Target, the molybdopterin synthase sulfur carrier subunit: MNVRYFAAARAAAGVDEERFELPAGSTVESLLAAVLDVERPGPPAGTPPLDRILARSSFLLNEVAVRDRTTVLAAGDVVDVLPPFAGG

Starting antibody Fv: VH: QVQLVQSGAEVKKPGASVKVSCKASGYEFPYYLMNWMRQAPGQGLEWMGWIDPANGVTKYADKFQGRVTFTLDTSISTAYMELSRLRSDDTAVYYCARGHKVSYILKYWGQGTLVTVSS VL: DVVMTQSPLSLPVTLGQPASISCRSSQSLVNSQGNTLLHWYLQKPGQSPQLLIYKVSNRASGVPDRFSGSGSGTDFTLKISRVEAEDVGVYYCMQGTHLPPTFGQGTKLEIK

A model of the two together, with the target as the first chain:
């Protein structure tokens, strides 16, 4: 499945998009653990670290809002990470 | 900046219990495992287990099963390790370390807590 | 439990010379996703362990490029191209592929 990062999440992740291969039955929560498992150089000055951003983000699964992080994912799914925007 | 600050040194008698605290700051406490290791004087590192602050699930090394308990106070981002029925060979420095949930990379370690068990 | 065996256990090195530490696991450290979860830590005298290398060959932030890791499957090596005085301490390999995670015995590096 693919993860697309927006706004502050893109800055903190250091990439626009990443591909993850997870076992069958994995959830959005499982995906977030995999996202945070990637060692990264650290966010640019003024950008919160990725774990802080994810804690306050909302998510889309195939462009549909995720209501519950226990939602099960399938291979080929696309998850969007949408942090809250201050004025944007 | 990520920091793990442990409670101070303890001196205990055999048969007692000890509870070591590890206060975390600078990161989202539920998103990483809290691991506990120990190191006897002059010896190597030994993994004791972890607790997942997101759900309270624990994993204990078989050697410590039944004697060790990990707990949390999430309101102050603090993990605790309690070891009961202490023996002289439990004398060691005890470490907490923040670990990744998938790869078990232990990037940030507490300063260590010396527990001395003597008659 | 997966046994991690380091050699040598004591490694006296002349300042400025290379050093090499071996770590061998009793089982393959490749997980179901193709990742190899073998990490290296350095514990300097009087300090907590610090992450040096993760996933076989990746240097942690701030680790000098004279440190390198290599290996696959069950056999792994940490190399220091030129030993400096600050490199003194005990080196541990650790596997995270199998529960429980396990450490090697440690290799004590000293300047002779």
């Amino acid at each position: 499945m693919n993860v697309r990062y927006f706004a502050a999440a893109r800055a903190a992740a250091g990439v626009d998009e990443e591909r993850f291969e997870l076992p069958a039955g994995s959830t959005v929560e499982s995906l977030l653990a995999a996202v945070l498992d990637v060692e990264r150089p650290g966010p640019p000055a003024g950008t919160p670290p990725l774990d802080r951003i994810l804690a306050r983000s909302s998510f889309l699964l195939n462009e549909v809002a995720v209501r519950d992080r226990t939602t099960v994912l399938a291979a080929g799914d696309v998850v969007d990470v949408l942090p809250p925007f201050a004025g944007g | 900046q990520v920091q793990l600050v442990q409670s101070g040194a303890e001196v205990k008698k055999p048969g007692a219990s000890v509870k070591v605290s590890c206060k975390a700051s600078g990161y989202e406490f539920p998103y990483y495992l809290m691991n506990w290791m120990r190191q006897a004087p002059g010896q190597g590192l030994e993994w004791m287990g972890w607790i997942d602050p997101a759900n309270g699930v624990t994993k204990y090394a078989d050697k410590f099963q039944g004697r060790v308990t990990f707990t949390l106070d999430t309101s102050i981002s603090t993990a605790y390790m309690e070891l009961s029925r202490l023996r002289s060979d439990d004398t060691a420095v005890y470490y907490c370390a923040r670990g990744h949930k998938v790869s078990y990379i232990l990037k940030y370690w507490g300063q260590g807590t010396l527990v001395t068990v003597s008659s | 439990d997966v046994v991690m065996t380091q050699s040598p256990l004591s490694l006296p090195v002349t300042l400025g010379q290379p050093a090499s530490i071996s770590c061998r696991s009793s089982q393959s450290l490749v997980n179901s996703q193709g990742n190899t979860l073998l990490h290296w830590y350095l514990q300097k005298p009087g300090q907590s362990p610090q992450l040096l290398i993760y996933k076989v060959s990746n240097r942690a932030s701030g680790v000098p490029d004279r440190f390198s890791g290599s290996g696959s499957g069950t056999d792994f090596t940490l190399k220091i191209s030129r030993v400096e005085a600050e490199d003194v301490g005990v080196y541990y390999c650790m596997q995270g592929t199998h529960l429980p995670p396990t450490f090697g015995q440690g290799t004590k590096l000293e300047i002779k």

Antibody residues carry the prefix HC (heavy chain) or LC (light chain), and residues without a prefix belong to the target. Numbering is sequential along each chain. All structures and effects here come from a prediction model, and real binding may differ.

The site has two main parts. HC CDR-H1 lies against a helical surface formed by L36, D51, R52, L54 and A55. HC CDR-H3 and nearby LC residues face A33 and an acidic patch made of D37, in a helix, and E39, in the following loop. Each mutant is built on the best design so far, called the reference, and compared with it.

HC K101R/V102K, in CDR-H3, comes out far behind the starting design in the prediction. Originally HC K101 rests against A33, and HC V102 against A33 and D37, but the mutant has no reliable binding geometry. Two long, charged side chains may fit poorly against this stretch of helix, though neither replacement can be blamed alone.

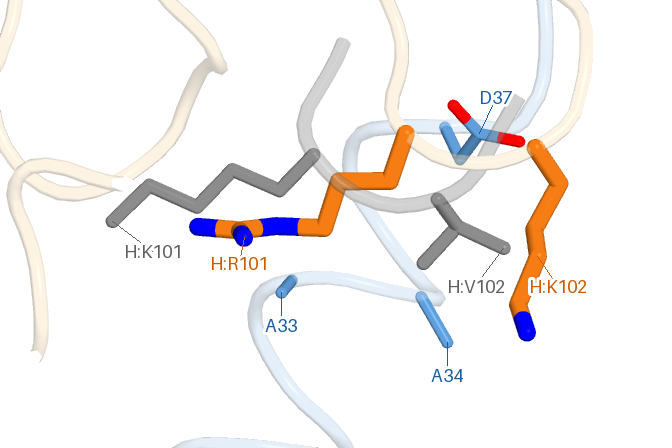
HC K101R/V102K overlaid on the reference pose near A33, A34 and D37, with old side chains gray, new ones orange and target residues blue. Only one of the repeated predictions is pictured each time, with dashes for its possible hydrogen bonds; the text follows the consensus of the predictions, so the two can differ.

HC S103R, also in CDR-H3, is predicted to impair binding severely. The serine hydrogen-bonds to D37 through both its backbone and its hydroxyl, whereas the arginine mutant cannot be placed with confidence. A positive charge beside an aspartate looks attractive, but the position probably suits a short hydrogen-bond donor better.

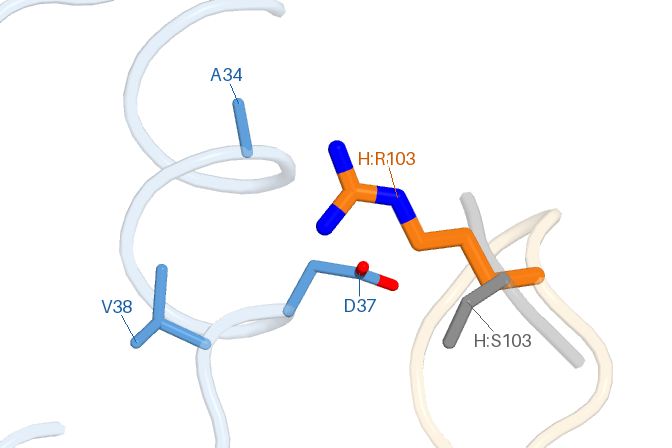
HC S103R overlaid on the reference pose, beside A34, D37 and V38.

With HC H100E/K107N in the same loop, the modelled interaction gets much weaker. In the reference, HC H100 hydrogen-bonds to E39 and the L36 backbone, while HC K107 forms a salt bridge with E39. The mutant's contacts are uncertain, but adding a negative charge and removing a positive one plausibly works against an acidic patch.

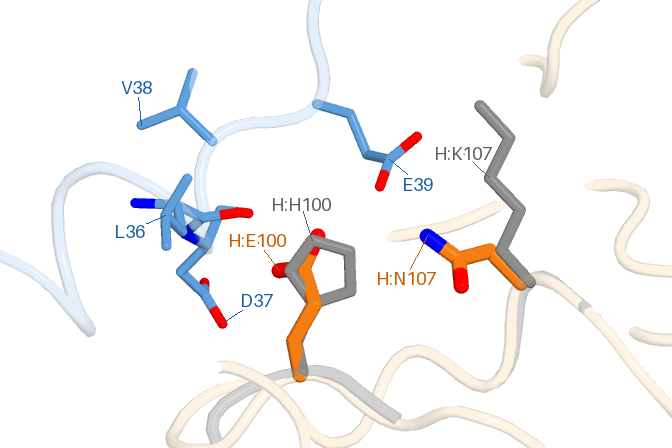
HC H100E/K107N overlaid on the reference pose, with L36, D37, V38 and E39.

HC Y31I/V102A brings a large predicted loss. HC Y31, in CDR-H1, normally spreads its ring over L36, D51, L54 and A55, and HC V102 covers A33 and D37. No dependable complex emerges for the mutant, perhaps because smaller side chains thin the packing in both loops at once.

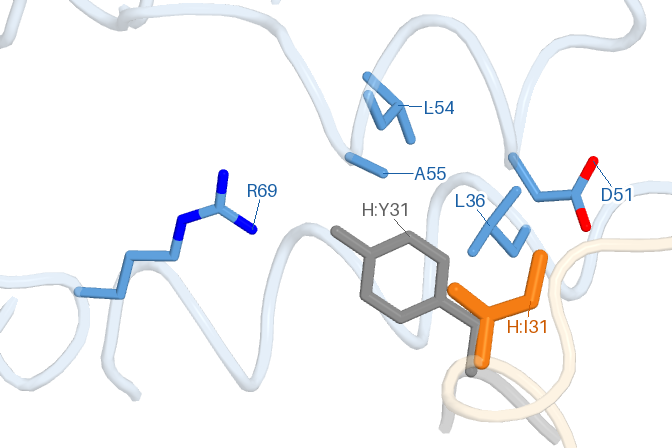
HC Y31I overlaid on the reference pose, among L36, D51, L54, A55 and R69.

HC Y31F is predicted to improve binding, and it becomes the reference. Phenylalanine keeps the ring's contacts with L36, D51, L54 and A55 but gives up the hydrogen bonds to R69 and the A55 backbone. Burying a hydroxyl means stripping water from it, and those bonds may not have repaid that cost on a largely nonpolar surface.

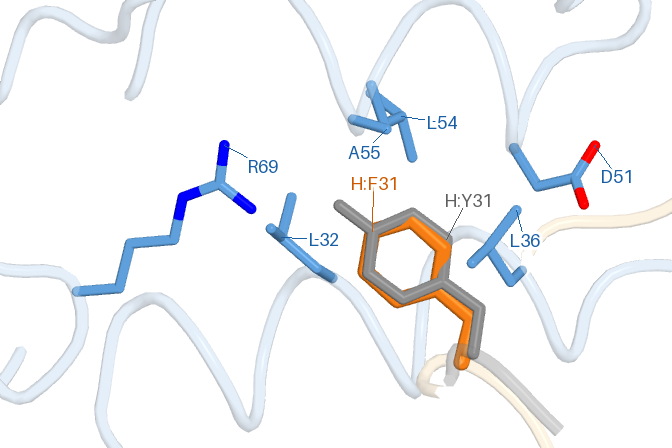
HC Y31F among L32, L36, D51, L54, A55 and R69.

HC P30S/H100N comes out ahead in the prediction, and both replacements are carried forward. HC position 30, in CDR-H1, has no stable target contact before or after. HC N100 trades the histidine's bonds to L36 and E39 for a hydrogen bond to D37, and LC Q33 now lies against P23. The amide may suit D37 better, or losing the proline may relax CDR-H1, and this pair cannot separate the two.

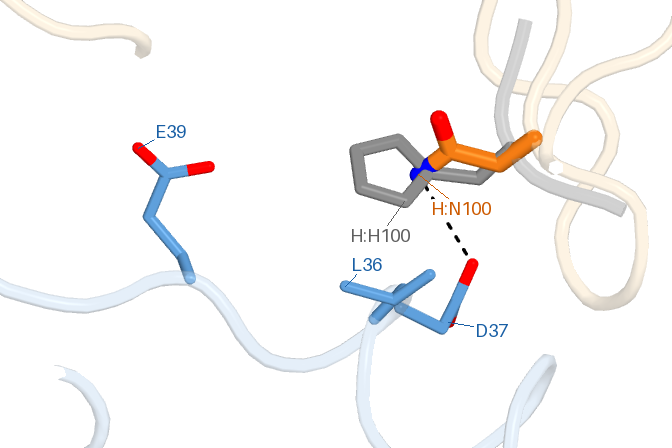
HC H100N beside L36, D37 and E39.

HC N100S makes the modelled interaction weaker. Serine still hydrogen-bonds to D37, so the local contact does not explain the result. Elsewhere HC K107 gains packing against E39, while LC Q33 loses a hydrogen bond to the E21 backbone, which suggests that the shorter side chain subtly changes how the antibody sits.

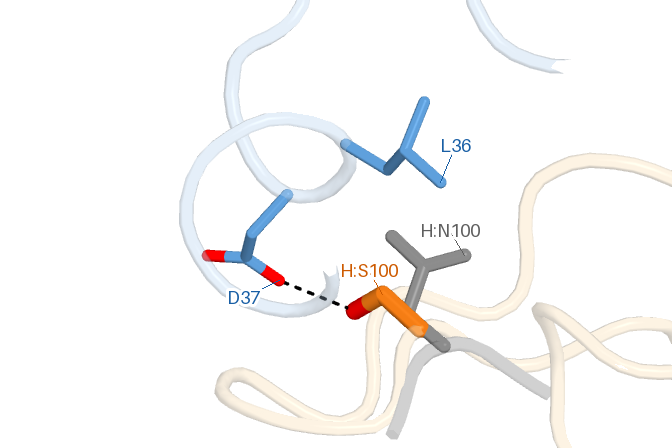
HC N100S beside L36 and D37.

HC K107A/LC Q33N is predicted to be very damaging. Alanine removes the salt bridge to E39. In CDR-L1, the glutamine bonds to the E21 backbone and lies against L22 and P23, residues that the shorter asparagine only grazes. The antibody also shifts, losing the packing of HC E28 on R52 and the backbone bond from HC S103 to D37. Either replacement could contribute on this evidence.

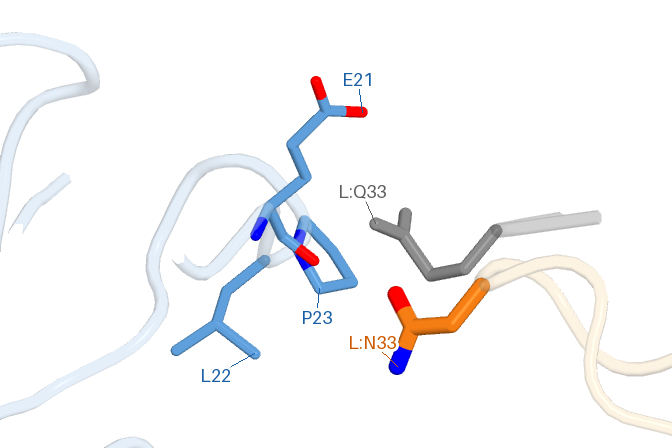
LC Q33N beside E21, L22 and P23.

HC Y27Q/S103Y falls far behind in the prediction. HC Y27, in CDR-H1, only brushes D51 in the reference, whereas HC S103 bonds directly to D37. The mutant has no trustworthy placement. A bulky ring may crowd D37, and removing HC Y27 could also disturb the shape of its loop.

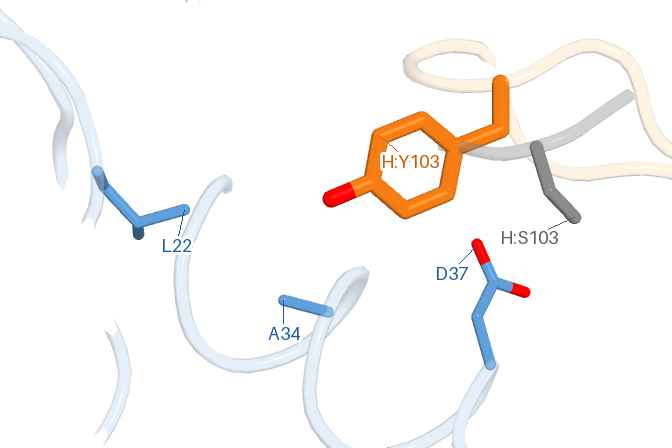
HC S103Y with L22, A34 and D37.

For HC S103I, the result is a large predicted loss. Isoleucine keeps the backbone bond to D37 but offers nonpolar contact in place of the hydroxyl's hydrogen bond. HC N100 and HC V102 gain contacts with D37, yet LC K55 loses its salt bridge to that residue and LC Q33 its bond to E21. Together with the arginine result, this points to a need for a small polar side chain.

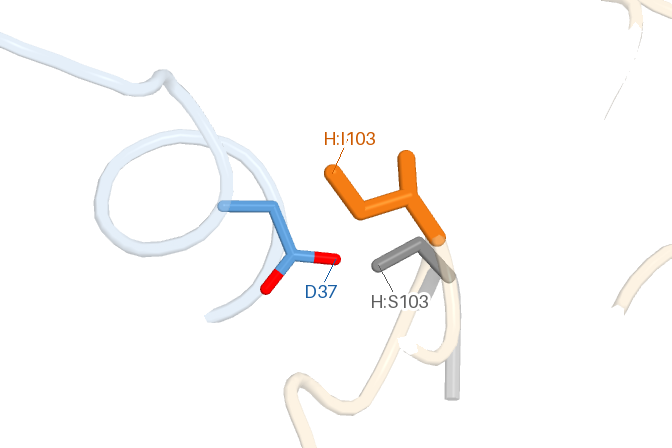
HC S103I beside D37.

HC F31D/S103L is predicted to impair binding greatly. The reference has a ring against L36, D51, L54 and A55 and a hydroxyl bonded to D37, while the mutant yields no convincing complex. Both replacements look mismatched, since one brings a negative charge to nonpolar residues and D51, and the other brings a hydrocarbon to a carboxylate.

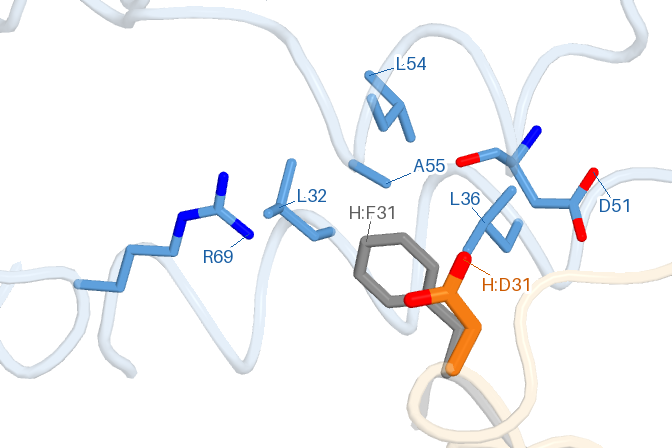
HC F31D overlaid on the reference pose, among L36, D51, L54 and A55.

With HC Y27N/LC Y54W, the modelled interaction becomes far weaker. LC Y54 is a framework residue that rests on E39, and HC Y27 scarcely reaches D51. The new side chains cannot be located reliably. Tryptophan may be too large beside E39, or CDR-H1 may need its tyrosine for internal support.

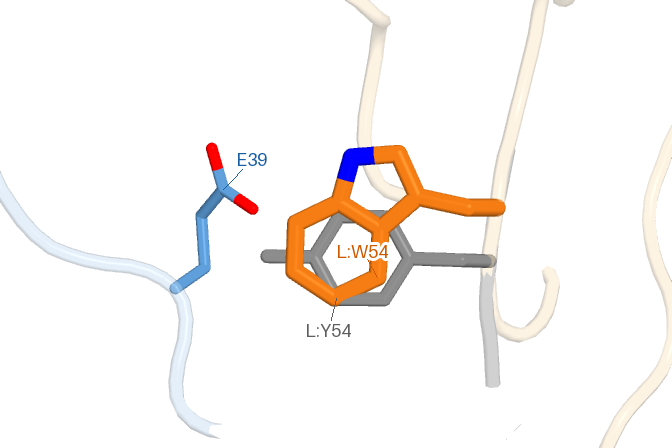
LC Y54W beside E39.

HC E28M/N100S comes out behind in the prediction. In CDR-H1, methionine preserves the backbone bond to D51 and the packing against D51, R52 and A55, but cannot form the glutamate's salt bridge with R52. HC S100 still bonds to D37, while LC K55 loses its bridge there. Since HC N100S alone is already a predicted loss, the cost of the methionine is unclear.

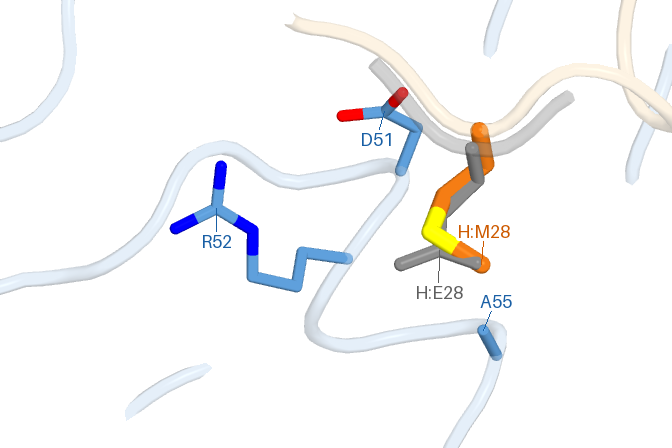
HC E28M with D51, R52 and A55.

HC F31L/Y32L is predicted to be highly damaging. It removes neighboring rings from CDR-H1, one seated on the helical surface and the other only skimming L36 and D51, and leaves the binding geometry unresolved. Leucine is also hydrophobic, so the size or flat shape of a ring probably matters at one or both positions.

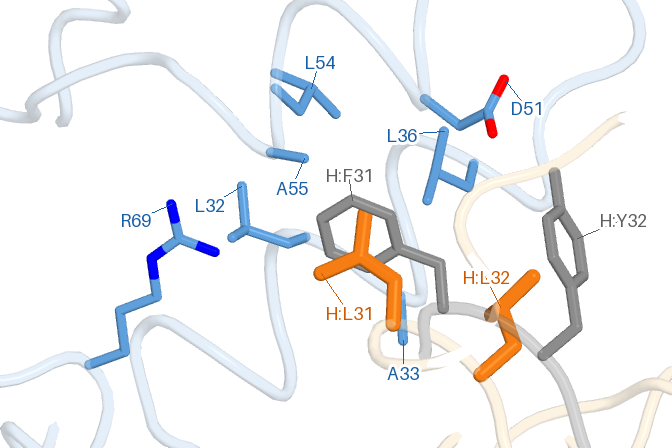
HC F31L/Y32L near A33, L36, D51, L54 and A55.

LC Q33N on its own is predicted to be tolerated, with about the same result as the reference, which stays in place. The bond to E21 and the close contact with L22 and P23 give way to glancing contacts, so this edge of the interface appears dispensable. That points to HC K107A as the likely main cause of the large predicted loss when the two are combined.

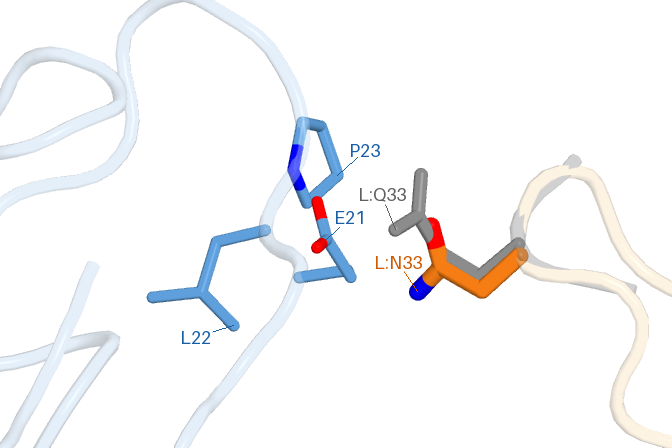
LC Q33N with E21, L22 and P23.

HC I105R, in CDR-H3, gives a predicted gain and becomes the reference. Isoleucine makes no lasting contact with the target. Arginine lies against D37 and E39, forms salt bridges with both and hydrogen-bonds to the D37 backbone, while HC K107 gains packing on E39. Unlike the arginine at HC position 103, it adds positive charge without sacrificing an existing contact, which may explain the difference.

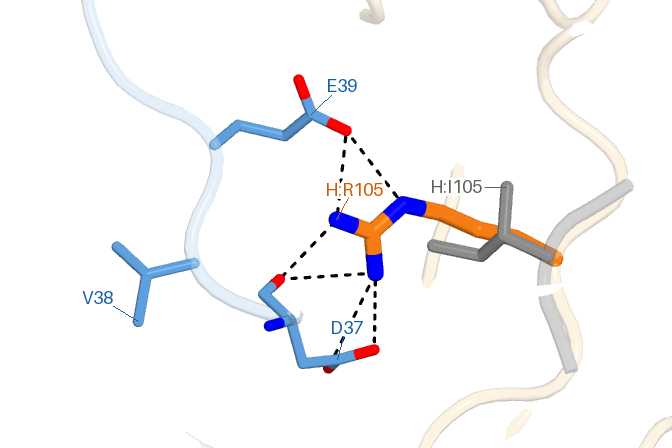
HC I105R beside D37, V38 and E39.

HC Y32K makes the modelled interaction much weaker. The tyrosine has only marginal contact with L36 and D51, and the lysine mutant cannot be positioned reliably, so direct contacts do not explain the size of the effect. The ring may support the surrounding loops, which would also fit the HC F31L/Y32L result.

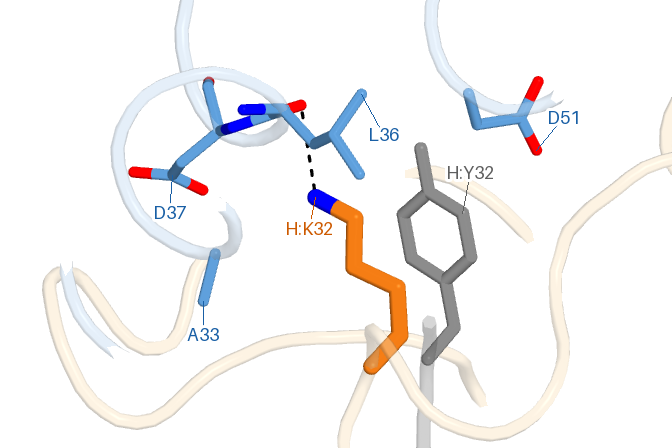
HC Y32K near A33, L36, D37 and D51.

The best design overall carries HC P30S/Y31F/H100N/I105R. It comes out far ahead of the start in the prediction, and its interface is modelled with confidence.

Final sequence: VH: QVQLVQSGAEVKKPGASVKVSCKASGYEFSFYLMNWMRQAPGQGLEWMGWIDPANGVTKYADKFQGRVTFTLDTSISTAYMELSRLRSDDTAVYYCARGNKVSYRLKYWGQGTLVTVSS VL: DVVMTQSPLSLPVTLGQPASISCRSSQSLVNSQGNTLLHWYLQKPGQSPQLLIYKVSNRASGVPDRFSGSGSGTDFTLKISRVEAEDVGVYYCMQGTHLPPTFGQGTKLEIK

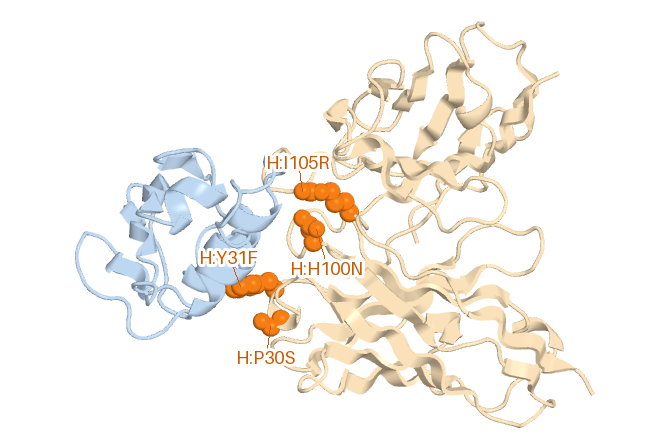
The whole final complex, with the target pale blue, the antibody pale orange and side chains that differ from the start as orange spheres.

Against this target, the predictions favor a binder that surrounds D37 and E39 with hydrogen-bond donors and well-placed positive charges. Short polar side chains serve D37, with asparagine preferred to serine at HC position 100 and serine preferred at HC position 103. The longer HC R105, HC K107 and LC K55 supply salt bridges, while HC V102 and LC Y54 add packing. On the helical surface, the predictions favor a nonpolar aromatic ring at HC position 31, with HC E28 nearby pairing with R52. LC position 33 accepts either glutamine or asparagine.

The predictions disfavor bulky or nonpolar side chains at HC position 103 and lysine in place of HC Y32, despite that ring's slight contact. Less directly, the paired replacements argue against losing the ring at HC position 31 or making CDR-H3 more negative. Positive charge is no general remedy either: it is expected to help where it can reach the acidic patch without displacing a side chain that already fits.